The starting design is a 70-residue minibinder against a tetratricopeptide repeat protein from Clostridium, with a short N-terminal loop and two helices that all touch the target.

Target sequence: MKNIDKALNINPNYGYGRFNKALAYELYGHYDEALSWYDKALEVEKYVWSYYGKASIYGRRGDVANTVKYLKIAIDMQESVKEEAKKEKDFDNVRNSKEFMELVK

Starting design: SLLDDDNLSDEEKRELFRHMRAQARAAVKEVRREIEGGDDPDEEELERNVEAIVERVAKGVLNYIKRMLQ

This is the structural model for those sequences.
């Protein structure tokens, strides 16, 4: 981790490195760490898939309000996010909420 | 930045994201297989495992972008 963090801080693409780290934590099942690293990535780059990643973690938790908050930001940046969200199993716990259905329709 | 490369269309950026997730899922599977038993790591082991995943994803992403831009 320290060597990767140093390389990412020197590399002009360090927004990618922070996002990649968030994604790694998320898929390893460490969601609080993933949320923290998505926020760190968003500090340096407003990246659509960092917002989407946060939405998917809150979706897993059944947290409709935060899911919709972050998913709307991602969709407003790039409409094709709707198609990804329709397929994403991480939203299964919020998929039947009115707010989610209105957002991805 | 690589994530916001104007040379990539919105669809190419979406496919890159899907590729990154696929690479990360594969890397997680490999890391868990190597530690046998699948127990949750302590903090130092977690950081090492995440580093391994990040490195594999970064390599895979670079190869993928080379193919997209051919």
């Amino acid at each position: 981790m320290k060597n990767i963090d140093k390389a990412l801080n020197i590399n002009p693409n360090y927004g990618y490195g922070r996002f990649n780290k968030a994604l790694a934590y998320e898929l390893y099942g460490h969601y609080d760490e993933a949320l923290s690293w998505y926020d760190k990535a968003l500090e340096v780059e407003k990246y659509v898939w960092s917002y989407y990643g946060k939405a998917s973690i809150y979706g897993r938790r059944g947290d409709v309000a935060n899911t919709v908050k972050y998913l709307k930001i991602a969709i407003d940046m790039q409409e094709s996010v709707k198609e990804e969200a329709k397929k994403e199993k991480d939203f299964d716990n919020v998929r039947n909420s009115k707010e989610f259905m209105e957002l991805v329709k | 930045s690589l994530l916001d490369d104007d040379n990539l269309s919105d669809e190419e950026k979406r496919e890159l994201f899907r590729h990154m997730r696929a690479q990360a899922r594969a890397a997680v599977k490999e890391v868990r297989r190597e530690i046998e038993g699948g127990d949750d790591p302590d903090e130092e082991e977690l950081e090492r495992n995440v580093e391994a995943i990040v490195e594999r994803v970064a390599k895979g992403v670079l190869n993928y972008i080379k193919r997209m831009l051919q």

The binder's loop lies by target Tyr16, Glu45 and Tyr47. Its first helix runs from target Trp49 and Glu84, past Phe19 and Leu23, to Leu27 and Tyr28, and its second returns along target Tyr25, Lys21 and Asn20. All structures and binding effects here are computed, and none is a laboratory measurement. Each candidate is built on and compared with the template, the best design so far.

Replacing Glu51 with Phe in the second helix gives an estimated affinity far below the template's. Glu51 only grazes target Met1, and the candidate has no reliable modelled placement. Trading an exposed charge for an aromatic ring may be unfavorable here, but no contacts are available to confirm that.

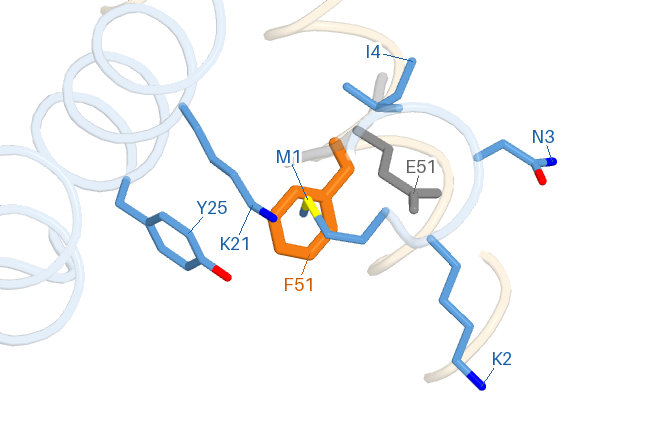
Glu51 to Phe, overlaid on the template's pose near target Met1, Lys21 and Tyr25, with the old side chain gray, the new one orange and target residues blue. In every panel, a dashed line is a polar contact in that particular model; the text goes by what most predictions agree on, which may be fewer bonds.

The Arg25 to Met candidate, altered in the first helix, shows unchanged predicted binding and is not kept. Both side chains rest on target Leu27, which suggests that the nonpolar stem of arginine matters more here than its charge.

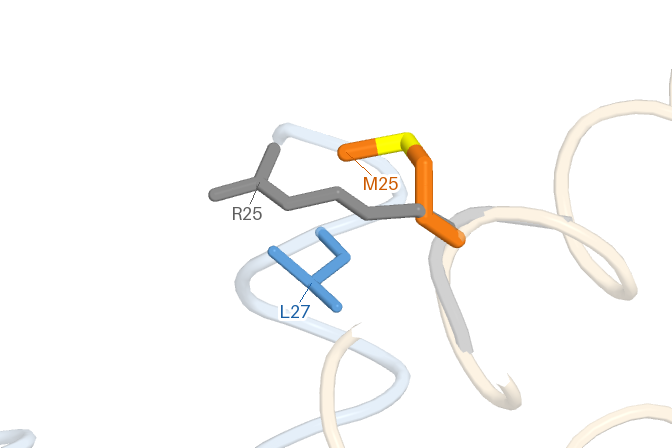
Arg25 to Met beside target Leu27.

With Leu2 to Glu in the loop and Val31 to Pro in the first helix, the binder appears in the model to bind far less tightly. Leu2 has no consistent target contact and Val31 only brushes target Tyr28, yet the candidate finds no dependable pose. Proline disrupts helical hydrogen bonding and is the natural suspect, though neither replacement is tested alone.

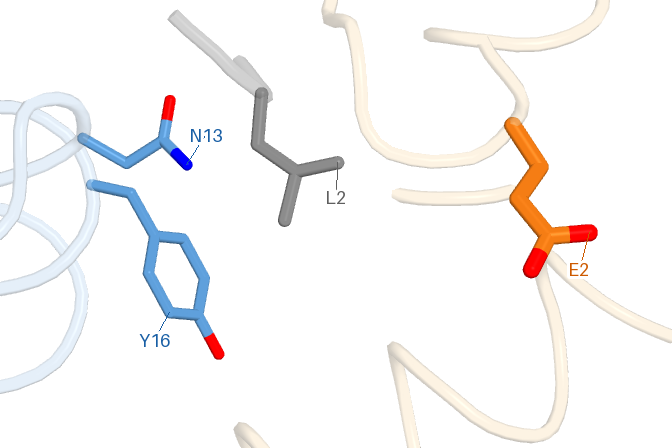
Leu2 to Glu, overlaid on the template's pose near target Asn13 and Tyr16.

Carrying Leu3 to Met in the loop, the binder is predicted to be no stronger or weaker than the template. Leucine lies against target Tyr16 and Tyr47, and the flexible methionine also reaches Gly15, Phe19 and Glu45. The wider reach brings no evident benefit, so Leu3 stays.

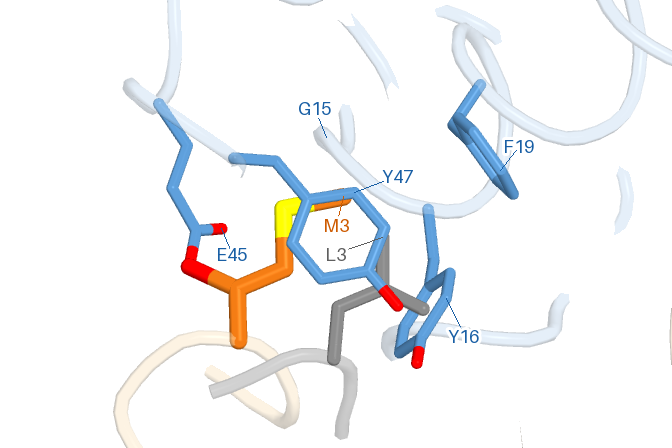
Leu3 to Met among target Gly15, Tyr16, Phe19, Glu45 and Tyr47.

Replacing Asp4 with Asn, also in the loop, gives an estimated affinity higher than the template's. Aspartate puts a negative charge close to target Glu45. The similarly sized but neutral asparagine settles against Glu45 and hydrogen-bonds both to it and to the backbone of target Lys46. Relief of charge repulsion is a likely cause, and this candidate becomes the template.

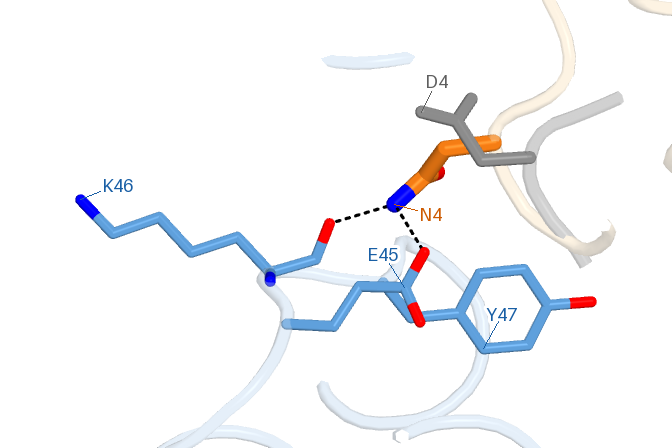
Asp4 to Asn beside target Glu45, Lys46 and Tyr47.

The Asn49 to Phe candidate, altered in the second helix, shows about the same computed binding and is set aside. Phenylalanine keeps asparagine's packing against target Tyr28 but cannot keep its hydrogen bond, and binder Ile53 loses touch with the same ring. That hydrogen bond seems dispensable.

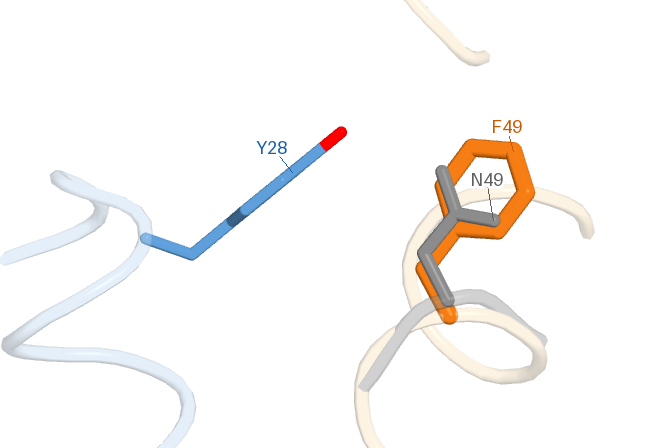
Asn49 to Phe beside target Tyr28.

With Leu3 to Trp in the loop and Arg21 to His in the first helix, the binder appears to have far weaker predicted binding. Tryptophan stays on target Tyr16 and Tyr47 but misses Phe19, which leucine reaches in this template. Histidine, short and mostly uncharged, lies on target Leu23 and forfeits arginine's salt bridges to Glu84 and Glu88. Binder Arg14 also leaves target Trp49. The lost charge pairing is a plausible cause, but the bulky tryptophan may share the blame.

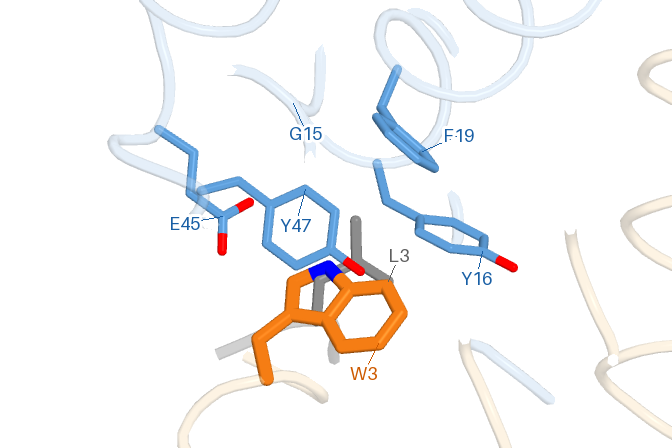
Leu3 to Trp near target Tyr16, Phe19 and Tyr47.

Carrying Leu69 to Ile near the C-terminus, the binder probably matches the template in predicted strength. Neither residue holds a steady contact with the target, so the indifference is unsurprising, and Leu69 remains.

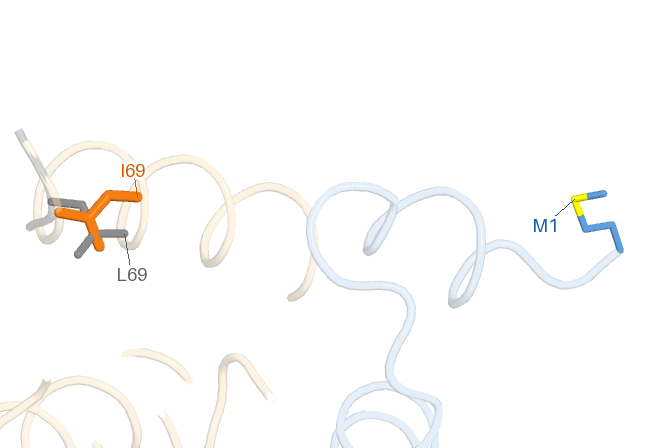
Leu69 to Ile, shown with target Met1.

Replacing Val28 with Met in the first helix, together with Asn49 to Phe, gives a much lower estimated affinity. Methionine lies on target Leu27 and Tyr28 as valine does, while Phe49 lacks asparagine's hydrogen bond and hardly meets Tyr28. Farther off, binder Arg18 stops packing against target Glu84. Since Phe49 alone is tolerated, the trouble is probably Met28 or the combination, perhaps because larger side chains crowd each other around Tyr28.

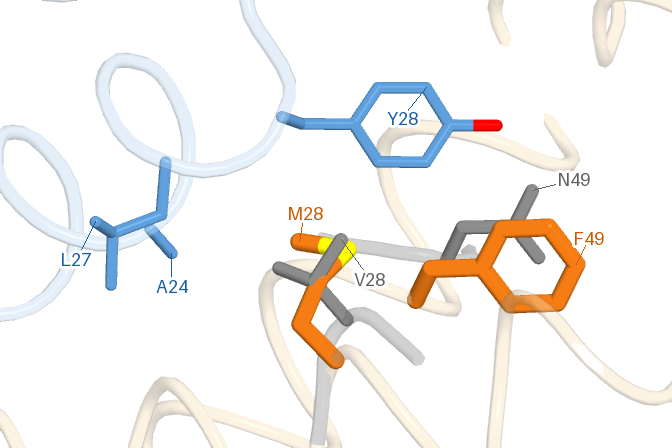
Val28 to Met and Asn49 to Phe around target Ala24, Leu27 and Tyr28.

The Val57 to Thr candidate, altered in the second helix, shows better predicted binding and becomes the template. Valine presses on target Asn20, whereas threonine only skims Asn20 and Tyr16. Binder Leu3 picks up target Gly15 and Glu45, while Met20, Ala24 and Val31 each give up some packing. A hydroxyl may suit these polar neighbors better than a methyl, but the contacts do not clearly explain the gain.

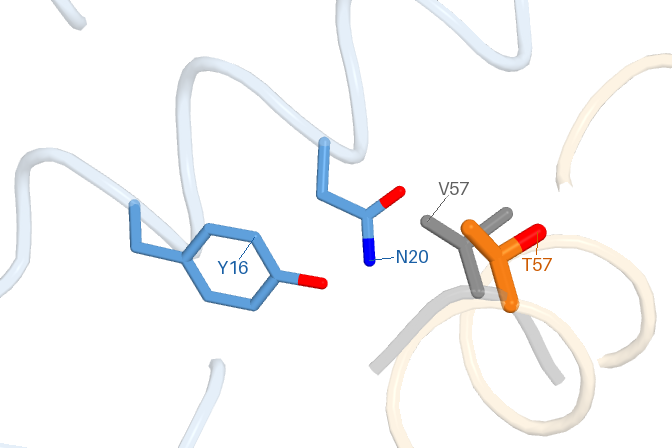
Val57 to Thr near target Tyr16 and Asn20.

With Arg32 to Trp in the first helix, the binder appears in the model to bind less tightly. Arginine both packs against target Tyr28 and hydrogen-bonds to its backbone. Tryptophan keeps only the packing, and the binder adopts a different pose. A long, flexible donor seems to suit this end of the target helix better than a rigid ring.

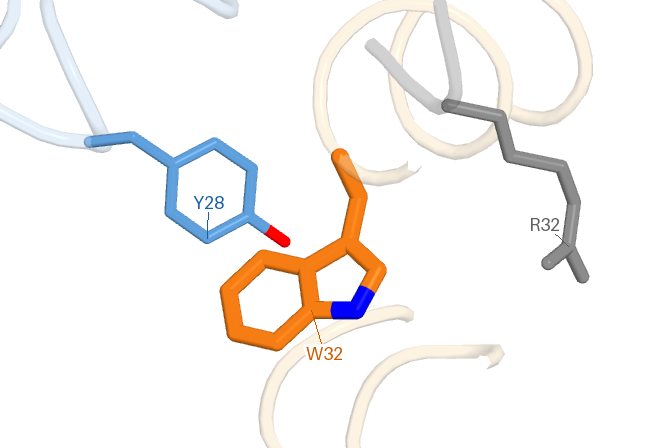
Arg32 to Trp beside target Tyr28, with the old binder overlaid on the new pose.

Carrying Leu46 to Ala early in the second helix, the binder is expected to be about as strong as the template, which stays unchanged. Leucine covers target Tyr25, Tyr28 and His30, while alanine scarcely reaches the latter pair. Binder Val50 moves onto Tyr28 and may compensate.

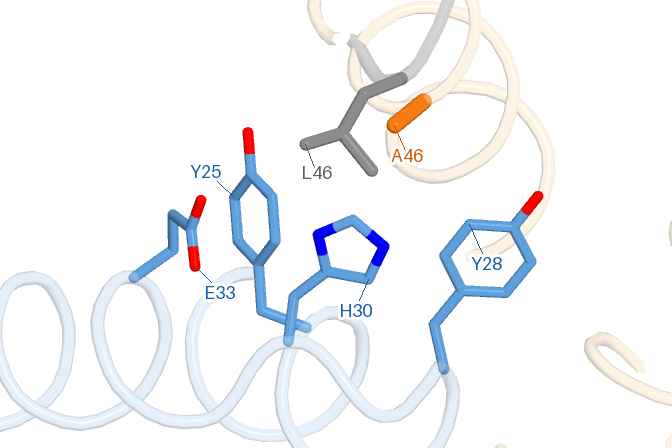
Leu46 to Ala near target Tyr25, Tyr28 and His30.

Replacing Leu46 with Pro also gives an estimated affinity close to the template's, and is not adopted. Proline keeps target Tyr28 and His30 but loses Tyr25. Helices often accept proline near their start, and both results suggest that leucine's bulk is not essential here.

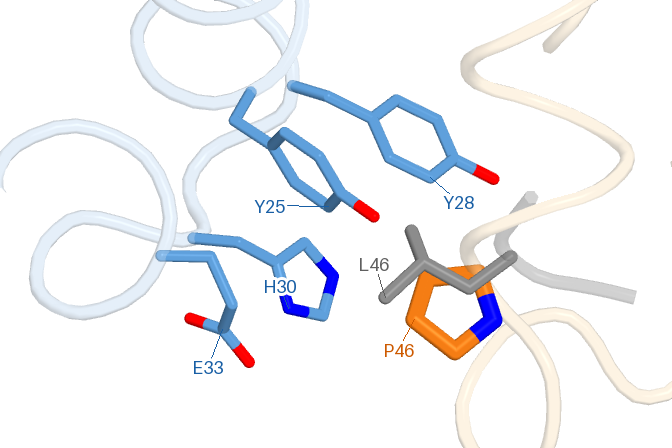
Leu46 to Pro near target Tyr25, Tyr28 and His30.

The candidate combining Leu3 to Ala in the loop with Val54 to Ile in the second helix shows poorer predicted binding. Alanine loses all of leucine's hold on target Gly15, Tyr16, Glu45 and Tyr47, and binder Asn4 lets go of Glu45 and Lys46. Isoleucine still sits on target Asn20 and Lys21, but without the backbone hydrogen bond that Val54 makes to Asn20. Either a released loop or that missing bond could account for the decline.

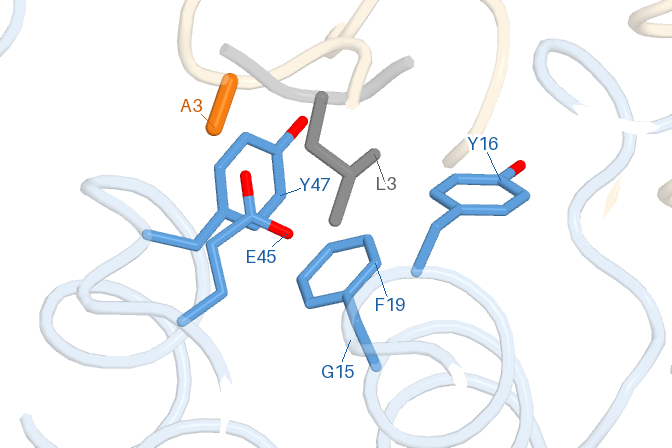
Leu3 to Ala near target Gly15, Tyr16, Glu45 and Tyr47.

With Asn4 to Met, the binder appears just as tightly bound in the prediction, and Asn4 stays. Methionine exchanges the hydrogen bonds to target Glu45 and Lys46 for packing on Glu45 and Tyr47. Two quite different neutral residues perform alike, which supports the idea that the earlier gain comes mainly from removing aspartate's charge.

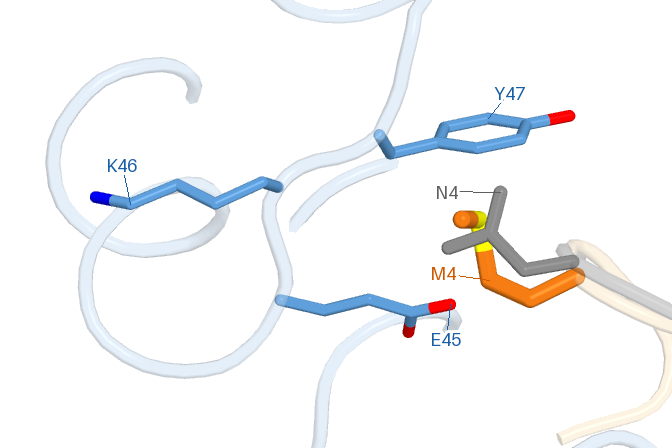
Asn4 to Met beside target Glu45, Lys46 and Tyr47.

Carrying Asn49 to Tyr and Val50 to Ile in the second helix, the binder is predicted to be stronger than the template, and takes its place. Tyrosine gives up the hydrogen bond to target Tyr28 and makes only glancing contact. Isoleucine keeps valine's packing on target Lys21 and Tyr25 and extends it to Ala24, while binder Met20 gains target Tyr47. The extra carbon may fill the space over Ala24, but the replacements come together and neither can be credited alone.

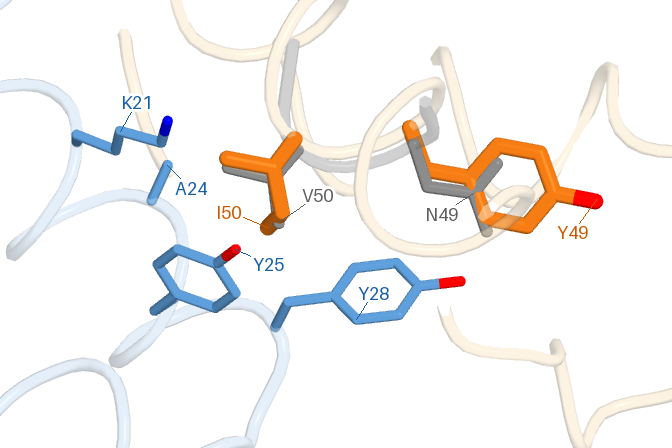
Val50 to Ile and Asn49 to Tyr beside target Lys21, Ala24, Tyr25 and Tyr28.

Replacing Ile53 with Lys in the second helix gives an estimated affinity far lower than the template's. Isoleucine covers target Ala24 and Tyr28, while lysine makes no lasting contact, probably because this nonpolar patch offers its charge no partner. The disturbance spreads: binder Arg21 loses its salt bridge to target Glu84, Val54 and Thr57 lose their hydrogen bond and packing, respectively, with target Asn20, and binder Glu43 comes near the like-charged target Glu33.

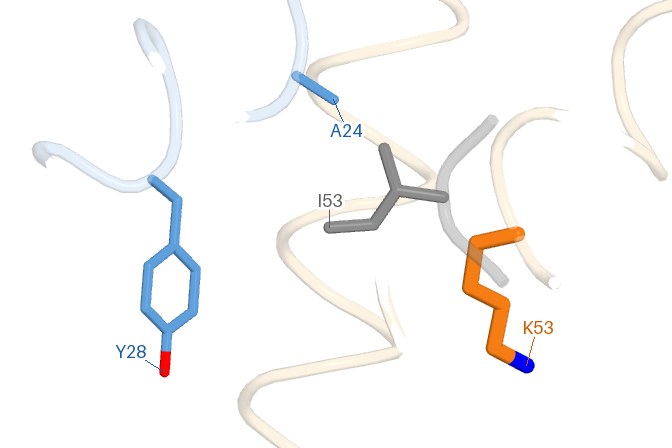
Ile53 to Lys near target Ala24 and Tyr28.

The Arg32 to Lys candidate shows unchanged predicted binding, so Arg32 remains. Lysine preserves both the packing on target Tyr28 and the hydrogen bond to its backbone. Set beside the tryptophan result, this suggests that either long, basic side chain will serve.

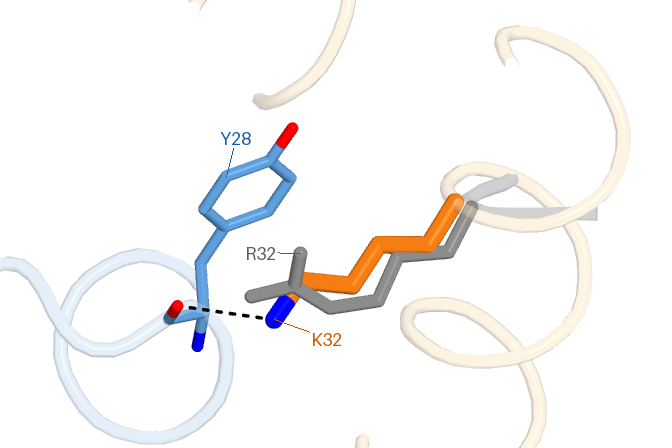
Arg32 to Lys beside target Tyr28.

With Ile65 to Val late in the second helix, the binder appears in the model to bind just as tightly, and the template stands. Isoleucine rests on target Leu8, while the shorter valine only brushes Leu8 and Ile4. This peripheral contact seems to contribute little.

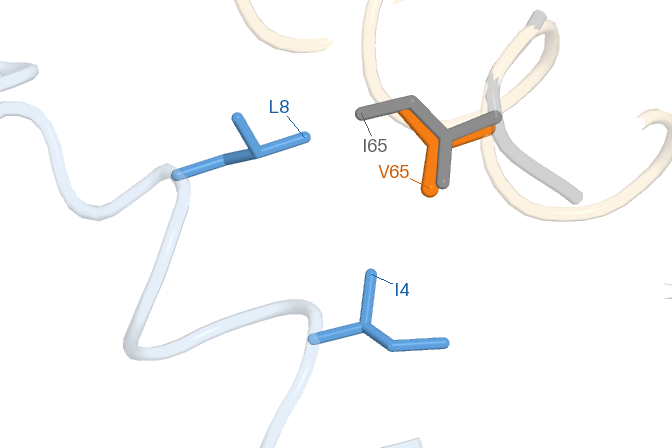
Ile65 to Val near target Ile4 and Leu8.

The best design overall carries Asp4 to Asn, Asn49 to Tyr, Val50 to Ile and Val57 to Thr. It has a confidently modelled interface and is predicted to bind far better than the starting design.

Final design: SLLNDDNLSDEEKRELFRHMRAQARAAVKEVRREIEGGDDPDEEELERYIEAIVERTAKGVLNYIKRMLQ

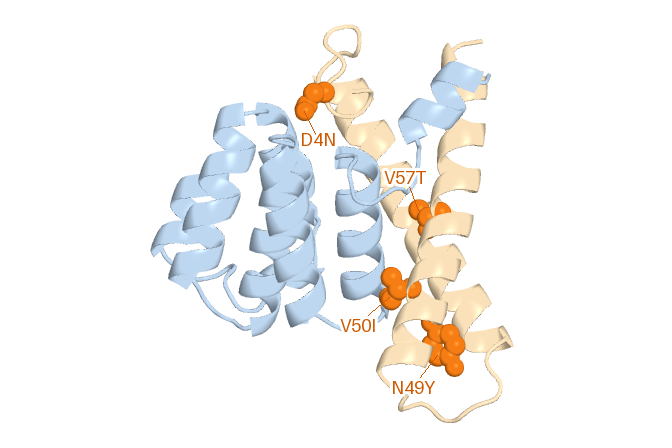
The whole final complex, with the target pale blue, the binder pale orange and the side chains that differ from the start as orange spheres.

Against this target, the predictions favor nonpolar cover for the patch formed by its Ala24, Tyr25, Leu27 and Tyr28. Binder Ile53 has the clearest support, flanked by Val28 and by Ile50, which is favored in combination with Tyr49. At the patch's edge, position 32 suits Arg or Lys, able to reach the backbone of target Tyr28. Beside target Asn20, they prefer the small, polar Thr at binder position 57. In the binder's loop, they favor Leu or Met at position 3, against target Tyr16 and Tyr47, and a neutral residue at position 4, next to target Glu45.

In the final model, binder Phe17 and Met20 lie on the aromatic surface around target Phe19, Arg14 pairs with target Glu84, and Arg21 with Glu84 and Glu88. These look worth keeping, though none is tested alone. Binder positions 25, 46, 49, 65 and 69 tolerate the single replacements tried.

The predictions disfavor an acid at binder position 4, lysine at 53, tryptophan at 32 and phenylalanine at 51. With less certainty, since they come from paired replacements, they also warn against proline within the first helix, enlarging Val28 or Val54, making position 3 very small or very large, and giving up the charge of Arg21.